Side-chain swaps in a minibinder against a DUF1273 protein

The target was a DUF1273 domain-containing protein from a Clostridiales bacterium.

Target sequence: MEQLRIETTEKITSCAFTGHRRLGEDFDPERLKKEIESCVSRGVSLFYCGMAAGFDLYAAECVVELKRKLPFLRLAACIPCDGQEKYFSFEDKKRYVKILASCDEKILLAERYFRGCMQRRNAYMAERADALIAYCRKEKGGAAHTLNCFLKKGKPVFNV

Starting binder sequence: QTIKIKKGDLTIDEALMKLYLKYAPRIDKAEMNKDGNYVILFDGKKHILYLNEKEDEYEVKEL

A model of the two together, with the target as the first chain:
Amino acid sequence: MEQLRIETTEKITSCAFTGHRRLGEDFDPERLKKEIESCVSRGVSLFYCGMAAGFDLYAAECVVELKRKLPFLRLAACIPCDGQEKYFSFEDKKRYVKILASCDEKILLAERYFRGCMQRRNAYMAERADALIAYCRKEKGGAAHTLNCFLKKGKPVFNV
Amino acid sequence: QTIKIKKGDLTIDEALMKLYLKYAPRIDKAEMNKDGNYVILFDGKKHILYLNEKEDEYEVKEL
């Protein structure tokens, strides 16, 4: 049990986000911002974001704002399928477009929706990112699955 | 006033990160110029973060 958190002497260089599509009252924006800064201080310069509504968009916006002050930071959008934002609220569609305009890389994993494309996007991030910042309060669901993928790979997870 | 950061093994990006962590609310923006230095809006005024090779230090100087 005490060995589940992996302390590594290796520099981490990339970090992914995963989280719920709705931010509850327990969500602490300052905790997220400090964790992002902590990752950068440990060597992270590239963030992967799945661009889902909720936590993903908020975390991406934090990175976009931080890039204004630390312009060496990179943000990669990992988009599970074209039209991901089709059913977002009007306001979330605006956030989506604005964030993409500030992304350094846009990775389109499928041209259209298919069952499992979200899981494939999550696996893509888990394969490439060195660490994970999560907003996960449930034992099941997409965020929990992604969190467990990182743990199984022995990669550090920071649940905010 | 001039802020100094010992270079050691630090890259200029790492120096900028250290500066940000120490002075965060006073740094509004940074942008790399053509010479590979950072122009930083610090307390509302433009500064430059550059390597002083003679002293082996990164320095922040008001422009």
């Amino acid at each position: 049990m005490e060995q589940l958190r992996i302390e590594t002497t290796e520099k981490i260089t990339s970090c992914a986000f995963t989280g719920h599509r709705r931010l509850g009252e327990d969500f602490d924006p300052e905790r997220l911002k400090k964790e992002i800064e902590s990752c950068v201080s440990r060597g992270v310069s590239l963030f992967y974001c799945g661009m889902a509504a909720g936590f993903d968009l908020y975390a991406a916006e934090c990175v976009v704002e931080l890039k204004r002050k630390l312009p060496f930071l990179r943000l990669a959008a990992c988009i599970p399928c074209d039209g991901q934002e089709k059913y977002f609220s009007f306001e979330d569609k605006k956030r989506y477009v604005k964030i993409l305009a500030s992304c350094d890389e846009k990775i389109l994993l499928a041209e259209r929706y298919f069952r499992g494309c979200m899981q494939r996007r999550n696996a893509y991030m888990a394969e490439r990112a060195d660490a994970l910042i999560a907003y996960c309060r449930k034992e099941k669901g997409g965020a929990a699955h992604t969190l467990n993928c990182f743990l199984k790979k022995g990669k550090p997870v920071f649940n905010v | 006033q001039t802020i100094k950061i010992k270079k050691g093994d630090l890259t200029i990006d790492e120096a900028l990160m250290k500066l940000y962590l120490k002075y965060a609310p006073r740094i509004d923006k940074a942008e790399m110029n053509k010479d590979g230095n950072y122009v930083i809006l610090f307390d509302g005024k433009k500064h430059i973060l550059y390597l002083n090779e003679k002293e082996d230090e990164y320095e922040v100087k008001e422009l």

Every structure and effect reported here was computed rather than measured, with each outcome resting on how a predicted interface was rated.

Round 1 made the swap D13->L in the starting binder, which served as the template until a variant ranked above it. D13, in the binder's first helix, had rested against target F72. The D13->L variant was predicted to be a much weaker binder than the template. It could not be placed reliably on the target, suggesting that a greasier side chain was not enough to suit this aromatic neighbour.

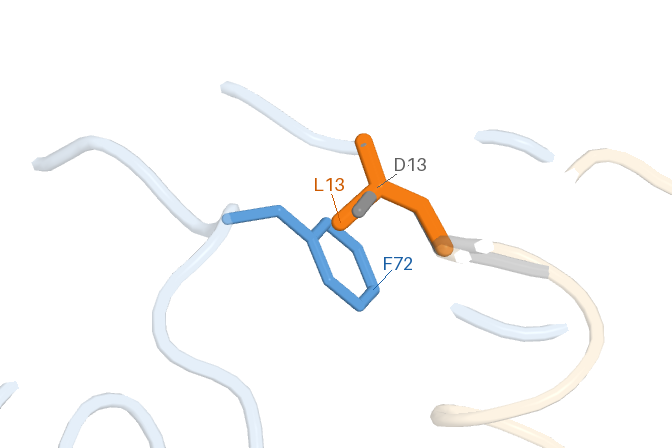
D13->L overlaid on the template's pose near target F72, with the old side chain gray, the new one orange and target residues blue. Here and below, any dashes link polar atoms that lie close in one sampled model; a bond that most other predictions lack is treated as absent in the text.

Round 2 tried D13->P at the same position beside target F72. Modelled in complex with the target, this variant seemed a far weaker binder. No dependable arrangement emerged. Proline restricts the backbone, but since leucine also failed, the shared cause may have been the loss of aspartate's short, charged side chain.

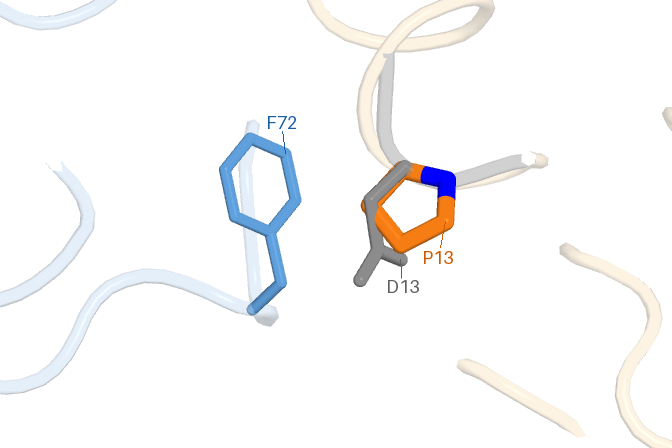
D13->P overlaid on the template's pose, with target F72.

Round 3 introduced A30->L in the binder's second strand, where alanine had lain against target P71 and made a backbone-to-backbone hydrogen bond with target R68. For this variant, the interface was predicted to bind worse. The binder moved, and its L30 met target L151. Leucine probably needed more room than the closely paired backbones allowed.

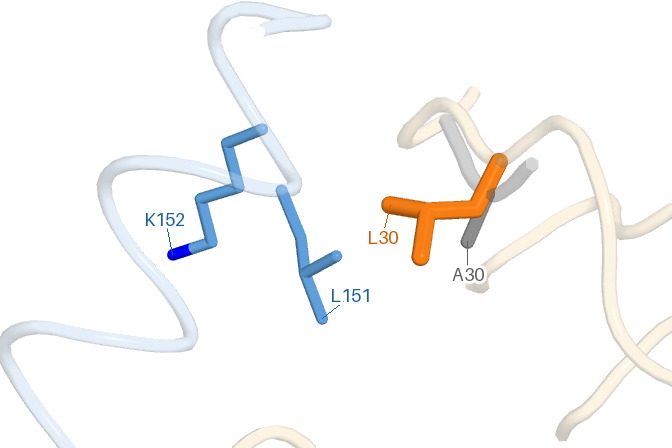
A30->L with target L151 and K152, the template overlaid on the variant's pose.

Round 4 made M17->I in the first helix, where methionine had touched target V40 and S41. With this swap in the binder, predicted affinity fell. The binder sat differently, with I17 against target E139, A144, L147 and N148. Both side chains are hydrophobic, so isoleucine's particular shape may have suited the original site less well.

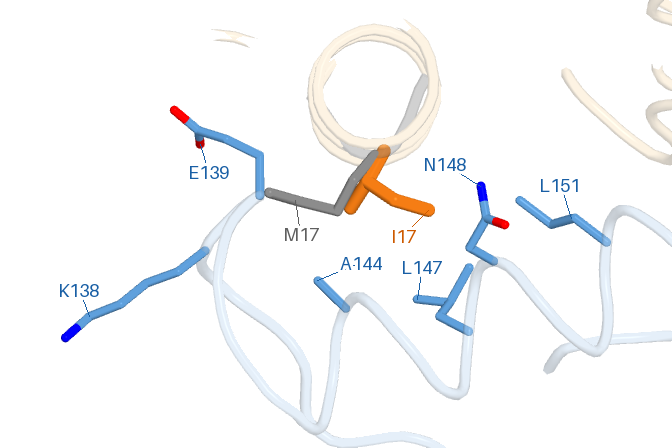
M17->I with target E139, A144, L147 and N148, the template overlaid on the variant's pose.

Round 5 combined E14->Q in the first helix with A30->Q. Binder E14 had only grazed target K11, while A30 had held target R68 and P71. In the model, the pair appeared to impair binding severely, and no trustworthy complex formed. Extra bulk at position 30 was a plausible cause, although the two swaps were not separated.

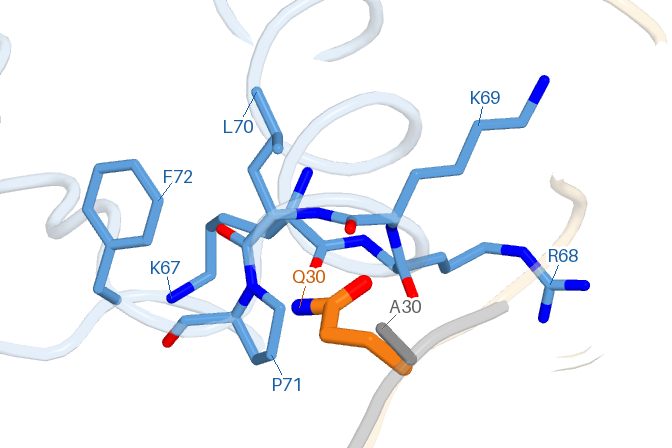
A30->Q overlaid on the template's pose, with target residues K67 through F72.

Round 6 tested E14->R alone, again replacing the glutamate that brushed target K11. The variant was predicted to be a stronger binder than the template. R14 formed a hydrogen bond to the backbone of target V40. Arginine's reach and hydrogen-bond donors likely helped, though removing the negative charge may also have mattered. This variant became the template.

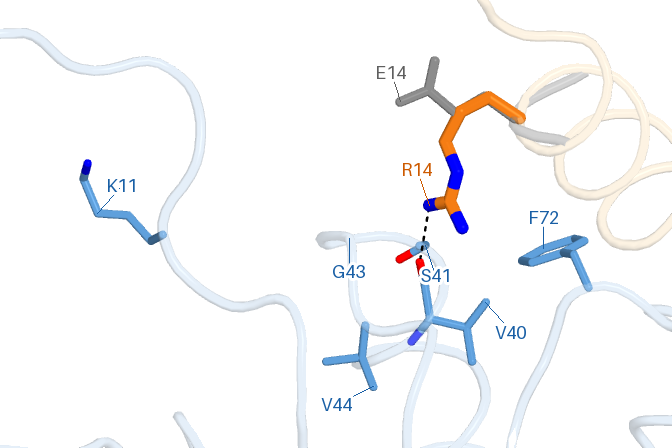
E14->R with target K11, V40, S41 and their neighbours.

Round 7 paired A24->M, in a binder loop, with E31->A, in the second strand. The old residues had made only glancing contact with target K69 and P71, respectively. Modelled with the target, the variant seemed a much weaker binder. Its placement was uncertain, and such faint original contacts did not explain the loss.

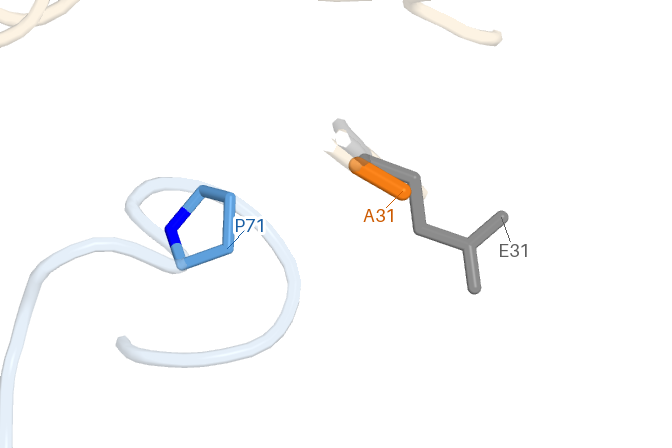
E31->A overlaid on the template's pose, with target P71.

Round 8 brought together R14->N and Y38->K. Binder R14 had bonded to the backbone of target V40, and Y38, in the third strand, had leaned on target P71. The resulting interface was predicted to bind far worse, with no reliable arrangement. Asparagine has less reach than arginine and lysine lacks a ring to lay against proline, so either swap could have contributed.

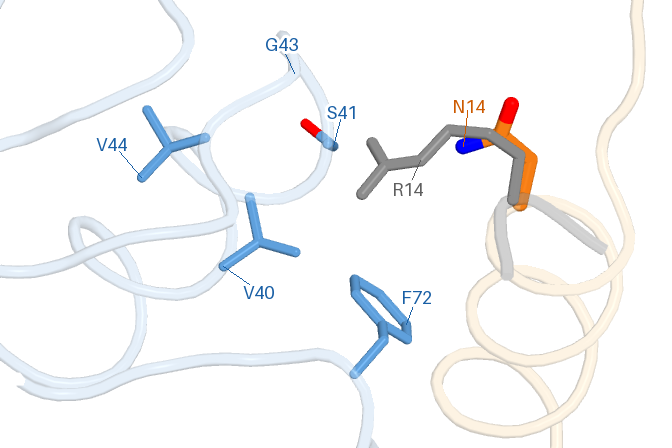
R14->N overlaid on the template's pose, with target V40, S41 and their neighbours.

Round 9 tried A30->V at the alanine that met target R68 and P71. Once valine was in the binder, computed affinity dropped sharply. The model could not settle on a complex. As with leucine, a branched side chain probably crowded the close approach needed for the backbone hydrogen bond.

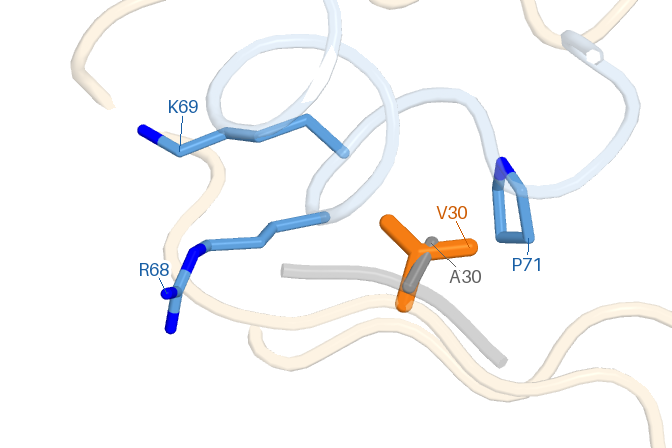
A30->V with target R68, K69 and P71.

Round 10 combined R14->Q and M17->V. In the template, R14 had bonded to the backbone of target V40, and M17 had touched target V40, S41 and L70. The modelled pair appeared to enhance binding. Q14 kept no steady contact, while V17 nestled against target V40, L70 and F72. Compact valine may have fitted this hydrophobic patch better than methionine or isoleucine, but neither swap was tested alone. Both were carried into the new template.

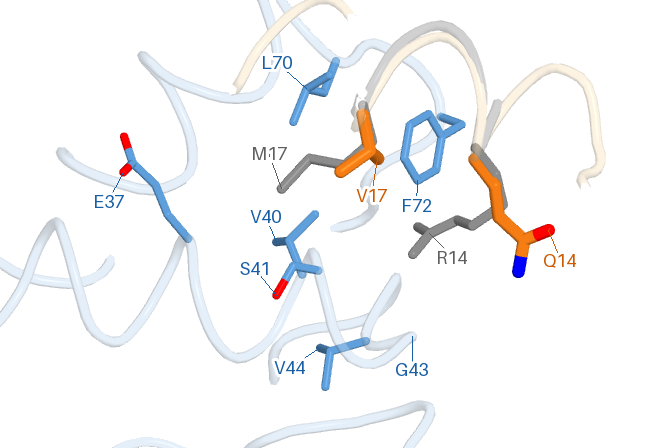
M17->V and R14->Q with target residues including V40, S41, L70 and F72.

Round 11 made Y20->L and L21->A in the first helix. Binder Y20 had hydrogen-bonded to target E37 and lain against E37, L66, K69 and L70, while binder L21 had skimmed target E37 and S41. The variant was predicted to be a weaker binder than the template. It relocated, with L20 touching target L147 and V157 and making a backbone hydrogen bond with N159, and A21 meeting target R137. Losing tyrosine's ring and hydroxyl plausibly loosened the original site, though the alanine may have shared the blame.

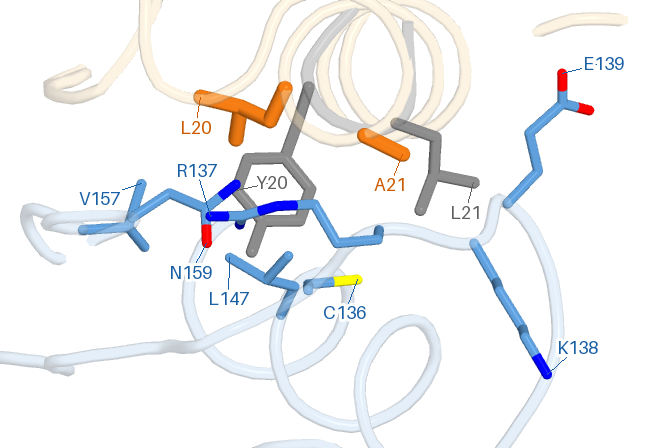
Y20->L and L21->A with target R137, L147, V157 and N159, the template overlaid on the variant's pose.

Round 12 introduced I27->V in a binder loop, at a residue that had made a backbone hydrogen bond with target K69. In the modelled complex, the variant seemed a far weaker binder and had no dependable position. A backbone bond alone did not explain this, but a shorter side chain may have supported the loop less well.

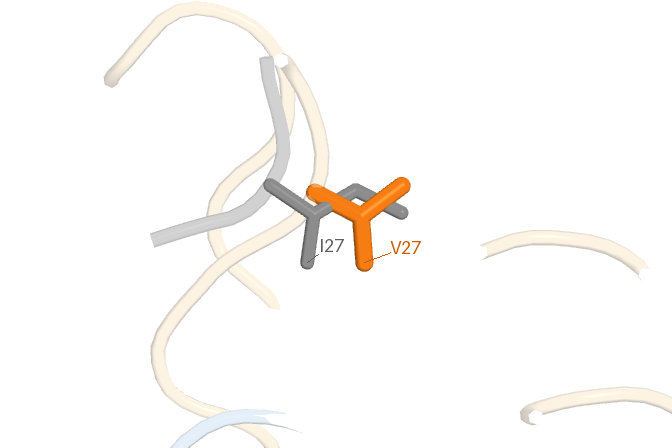
I27->V overlaid on the template's pose, with no target residue near enough to draw.

Round 13 changed the second strand with D28->M and E31->D. Binder D28 had been just within reach of target R68 and K69, and E31 of target P71. For this variant, the interface was expected to bind much worse. No convincing complex emerged. Removing an acid near two basic target residues might have cost attraction, but the shortening at position 31 could not be ruled out.

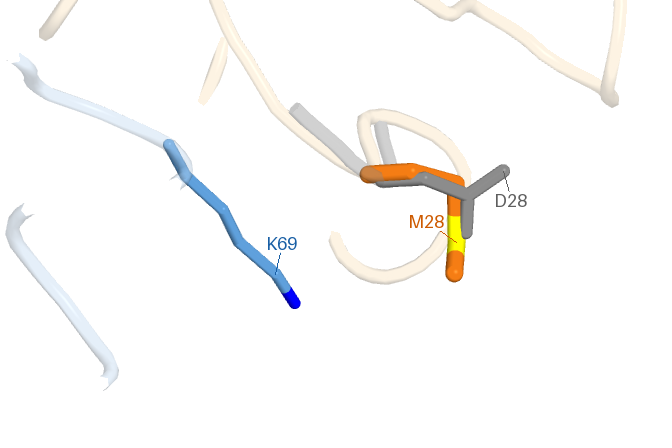
D28->M overlaid on the template's pose, with target K69.

Round 14 tried D13->W, returning to the aspartate beside target F72. With tryptophan in the binder, predicted affinity fell steeply, and the binder's placement became uncertain. Leucine, proline and tryptophan had now fared alike, which suggested a need for aspartate's polarity or shape that its contact with the target's ring did not reveal.

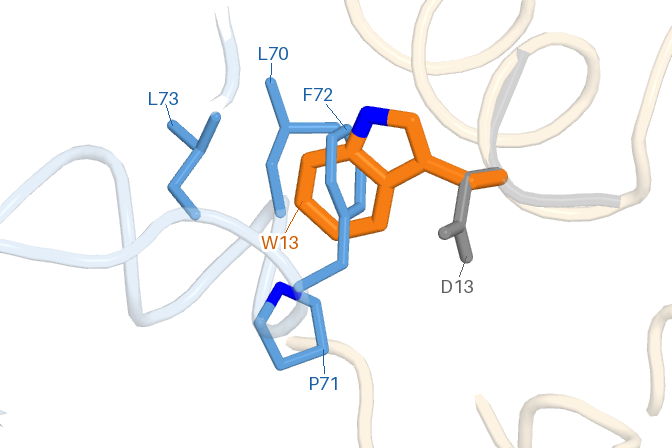
D13->W overlaid on the template's pose, with target L70, P71, F72 and L73.

Round 15 made Y38->W, replacing the third-strand tyrosine that rested on target P71. As modelled, the swap appeared to impair binding greatly. There was no reliable complex to inspect. An aromatic ring was apparently not sufficient, perhaps because tryptophan was too large or lacked tyrosine's hydroxyl.

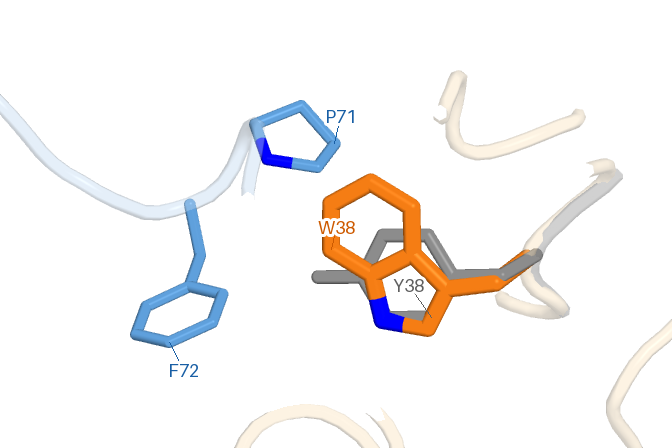
Y38->W overlaid on the template's pose, with target P71 and F72.

Round 16 tested I27->M at the loop position with the backbone hydrogen bond to target K69. The variant was predicted to be a stronger binder than the template. M27 kept that bond and also pressed against K69, while binder D28 gained a salt bridge with target R68. Longer and more flexible than isoleucine or valine, methionine may have reached the lysine's hydrocarbon stem and helped seat the neighbouring aspartate. The swap joined the template.

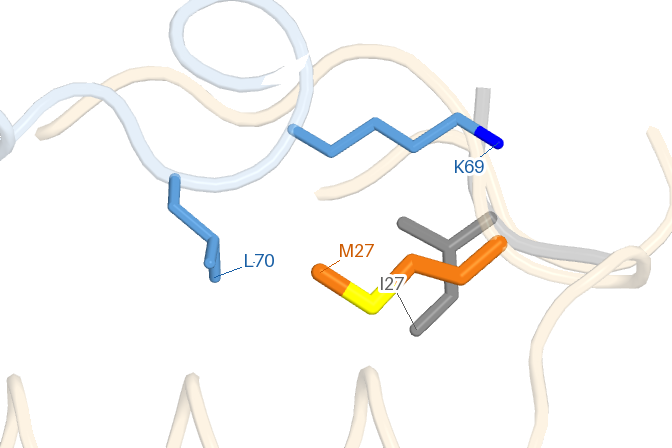
I27->M with target K69 and L70.

Round 17 introduced L21->N in the first helix, where leucine by now lay against target E37. Modelled with the target, the variant seemed a weaker binder. N21 made a hydrogen bond to target S41 instead. That bond probably did not repay the lost packing, and asparagine is also less suited to a helix than leucine.

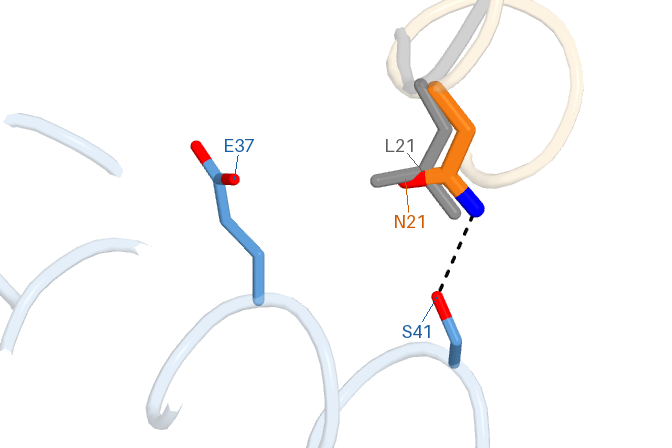
L21->N with target E37 and S41.

Round 18 tried A30->G at the alanine that bonded to target R68 and touched target P71. The interface was predicted to bind far worse. The binder shifted, and G30 made a backbone-to-backbone hydrogen bond with target L151. Glycine lacks the methyl group and makes a strand more flexible, so alanine seemed to offer a balance between too little side chain and too much.

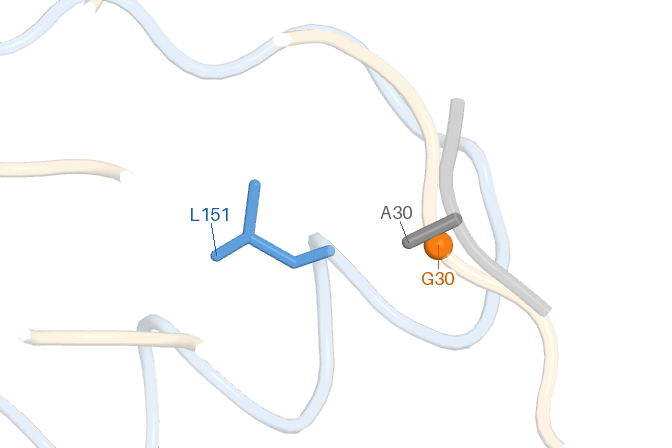
A30->G with target L151, the template overlaid on the variant's pose.

Round 19 made Y38->E at the tyrosine lying on target P71. With glutamate in the binder, computed affinity fell a long way. The binder adopted another position, in which E38 had no lasting target contact. Together with the tryptophan and lysine variants, this suggested that tyrosine's particular ring suited the target's proline.

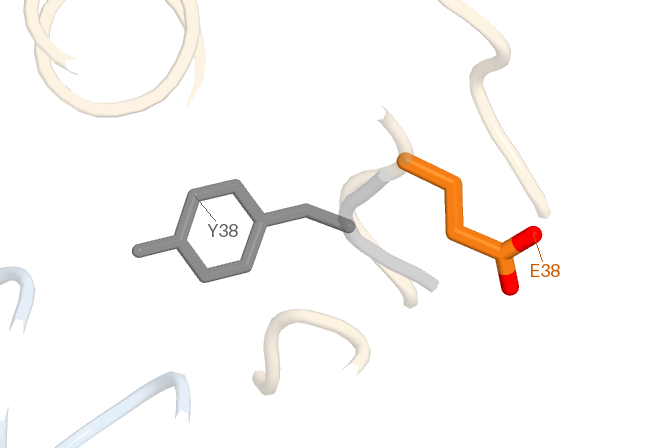
Y38->E, the template overlaid on the variant's pose, with no target residue near enough to draw.

The best design overall was the template from round 16, which differed from the start by E14->Q, M17->V and I27->M. It was predicted to bind far better than the starting binder, and its interface was modelled with confidence.

Final binder sequence: QTIKIKKGDLTIDQALVKLYLKYAPRMDKAEMNKDGNYVILFDGKKHILYLNEKEDEYEVKEL

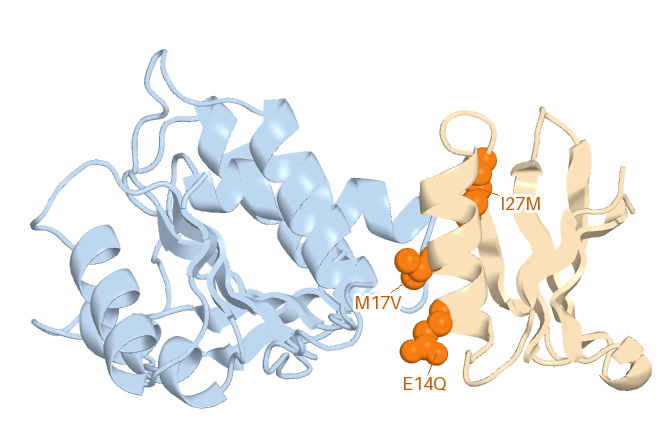
The whole final complex, with the target pale blue, the binder pale orange and the side chains that differ from the start as orange spheres.

The predictions favored a binder whose first helix covered target V40, L70 and F72 with hydrophobic side chains, here L16 and a compact V17. Further along that helix, they favored Y20, offering a ring to target L66, K69 and L70 and a hydrogen bond to target E37, and leucine over asparagine at position 21. Binder position 13 did best as aspartate. Position 14 accommodated arginine or, alongside V17, glutamine.

Along target R68 through P71, the predictions favored a flexible binder M27 against target K69, an acidic D28 paired with target R68, and A30 and Y38 against target P71, with backbone hydrogen bonds at binder positions 27 and 30. They argued against nonpolar replacements for D13, anything larger or smaller than alanine at 30, and tryptophan or a charged residue at 38. Even conservative swaps, such as isoleucine at 17 or valine at 27, lowered predicted binding, so matching side-chain shape appeared to matter as well as matching chemistry.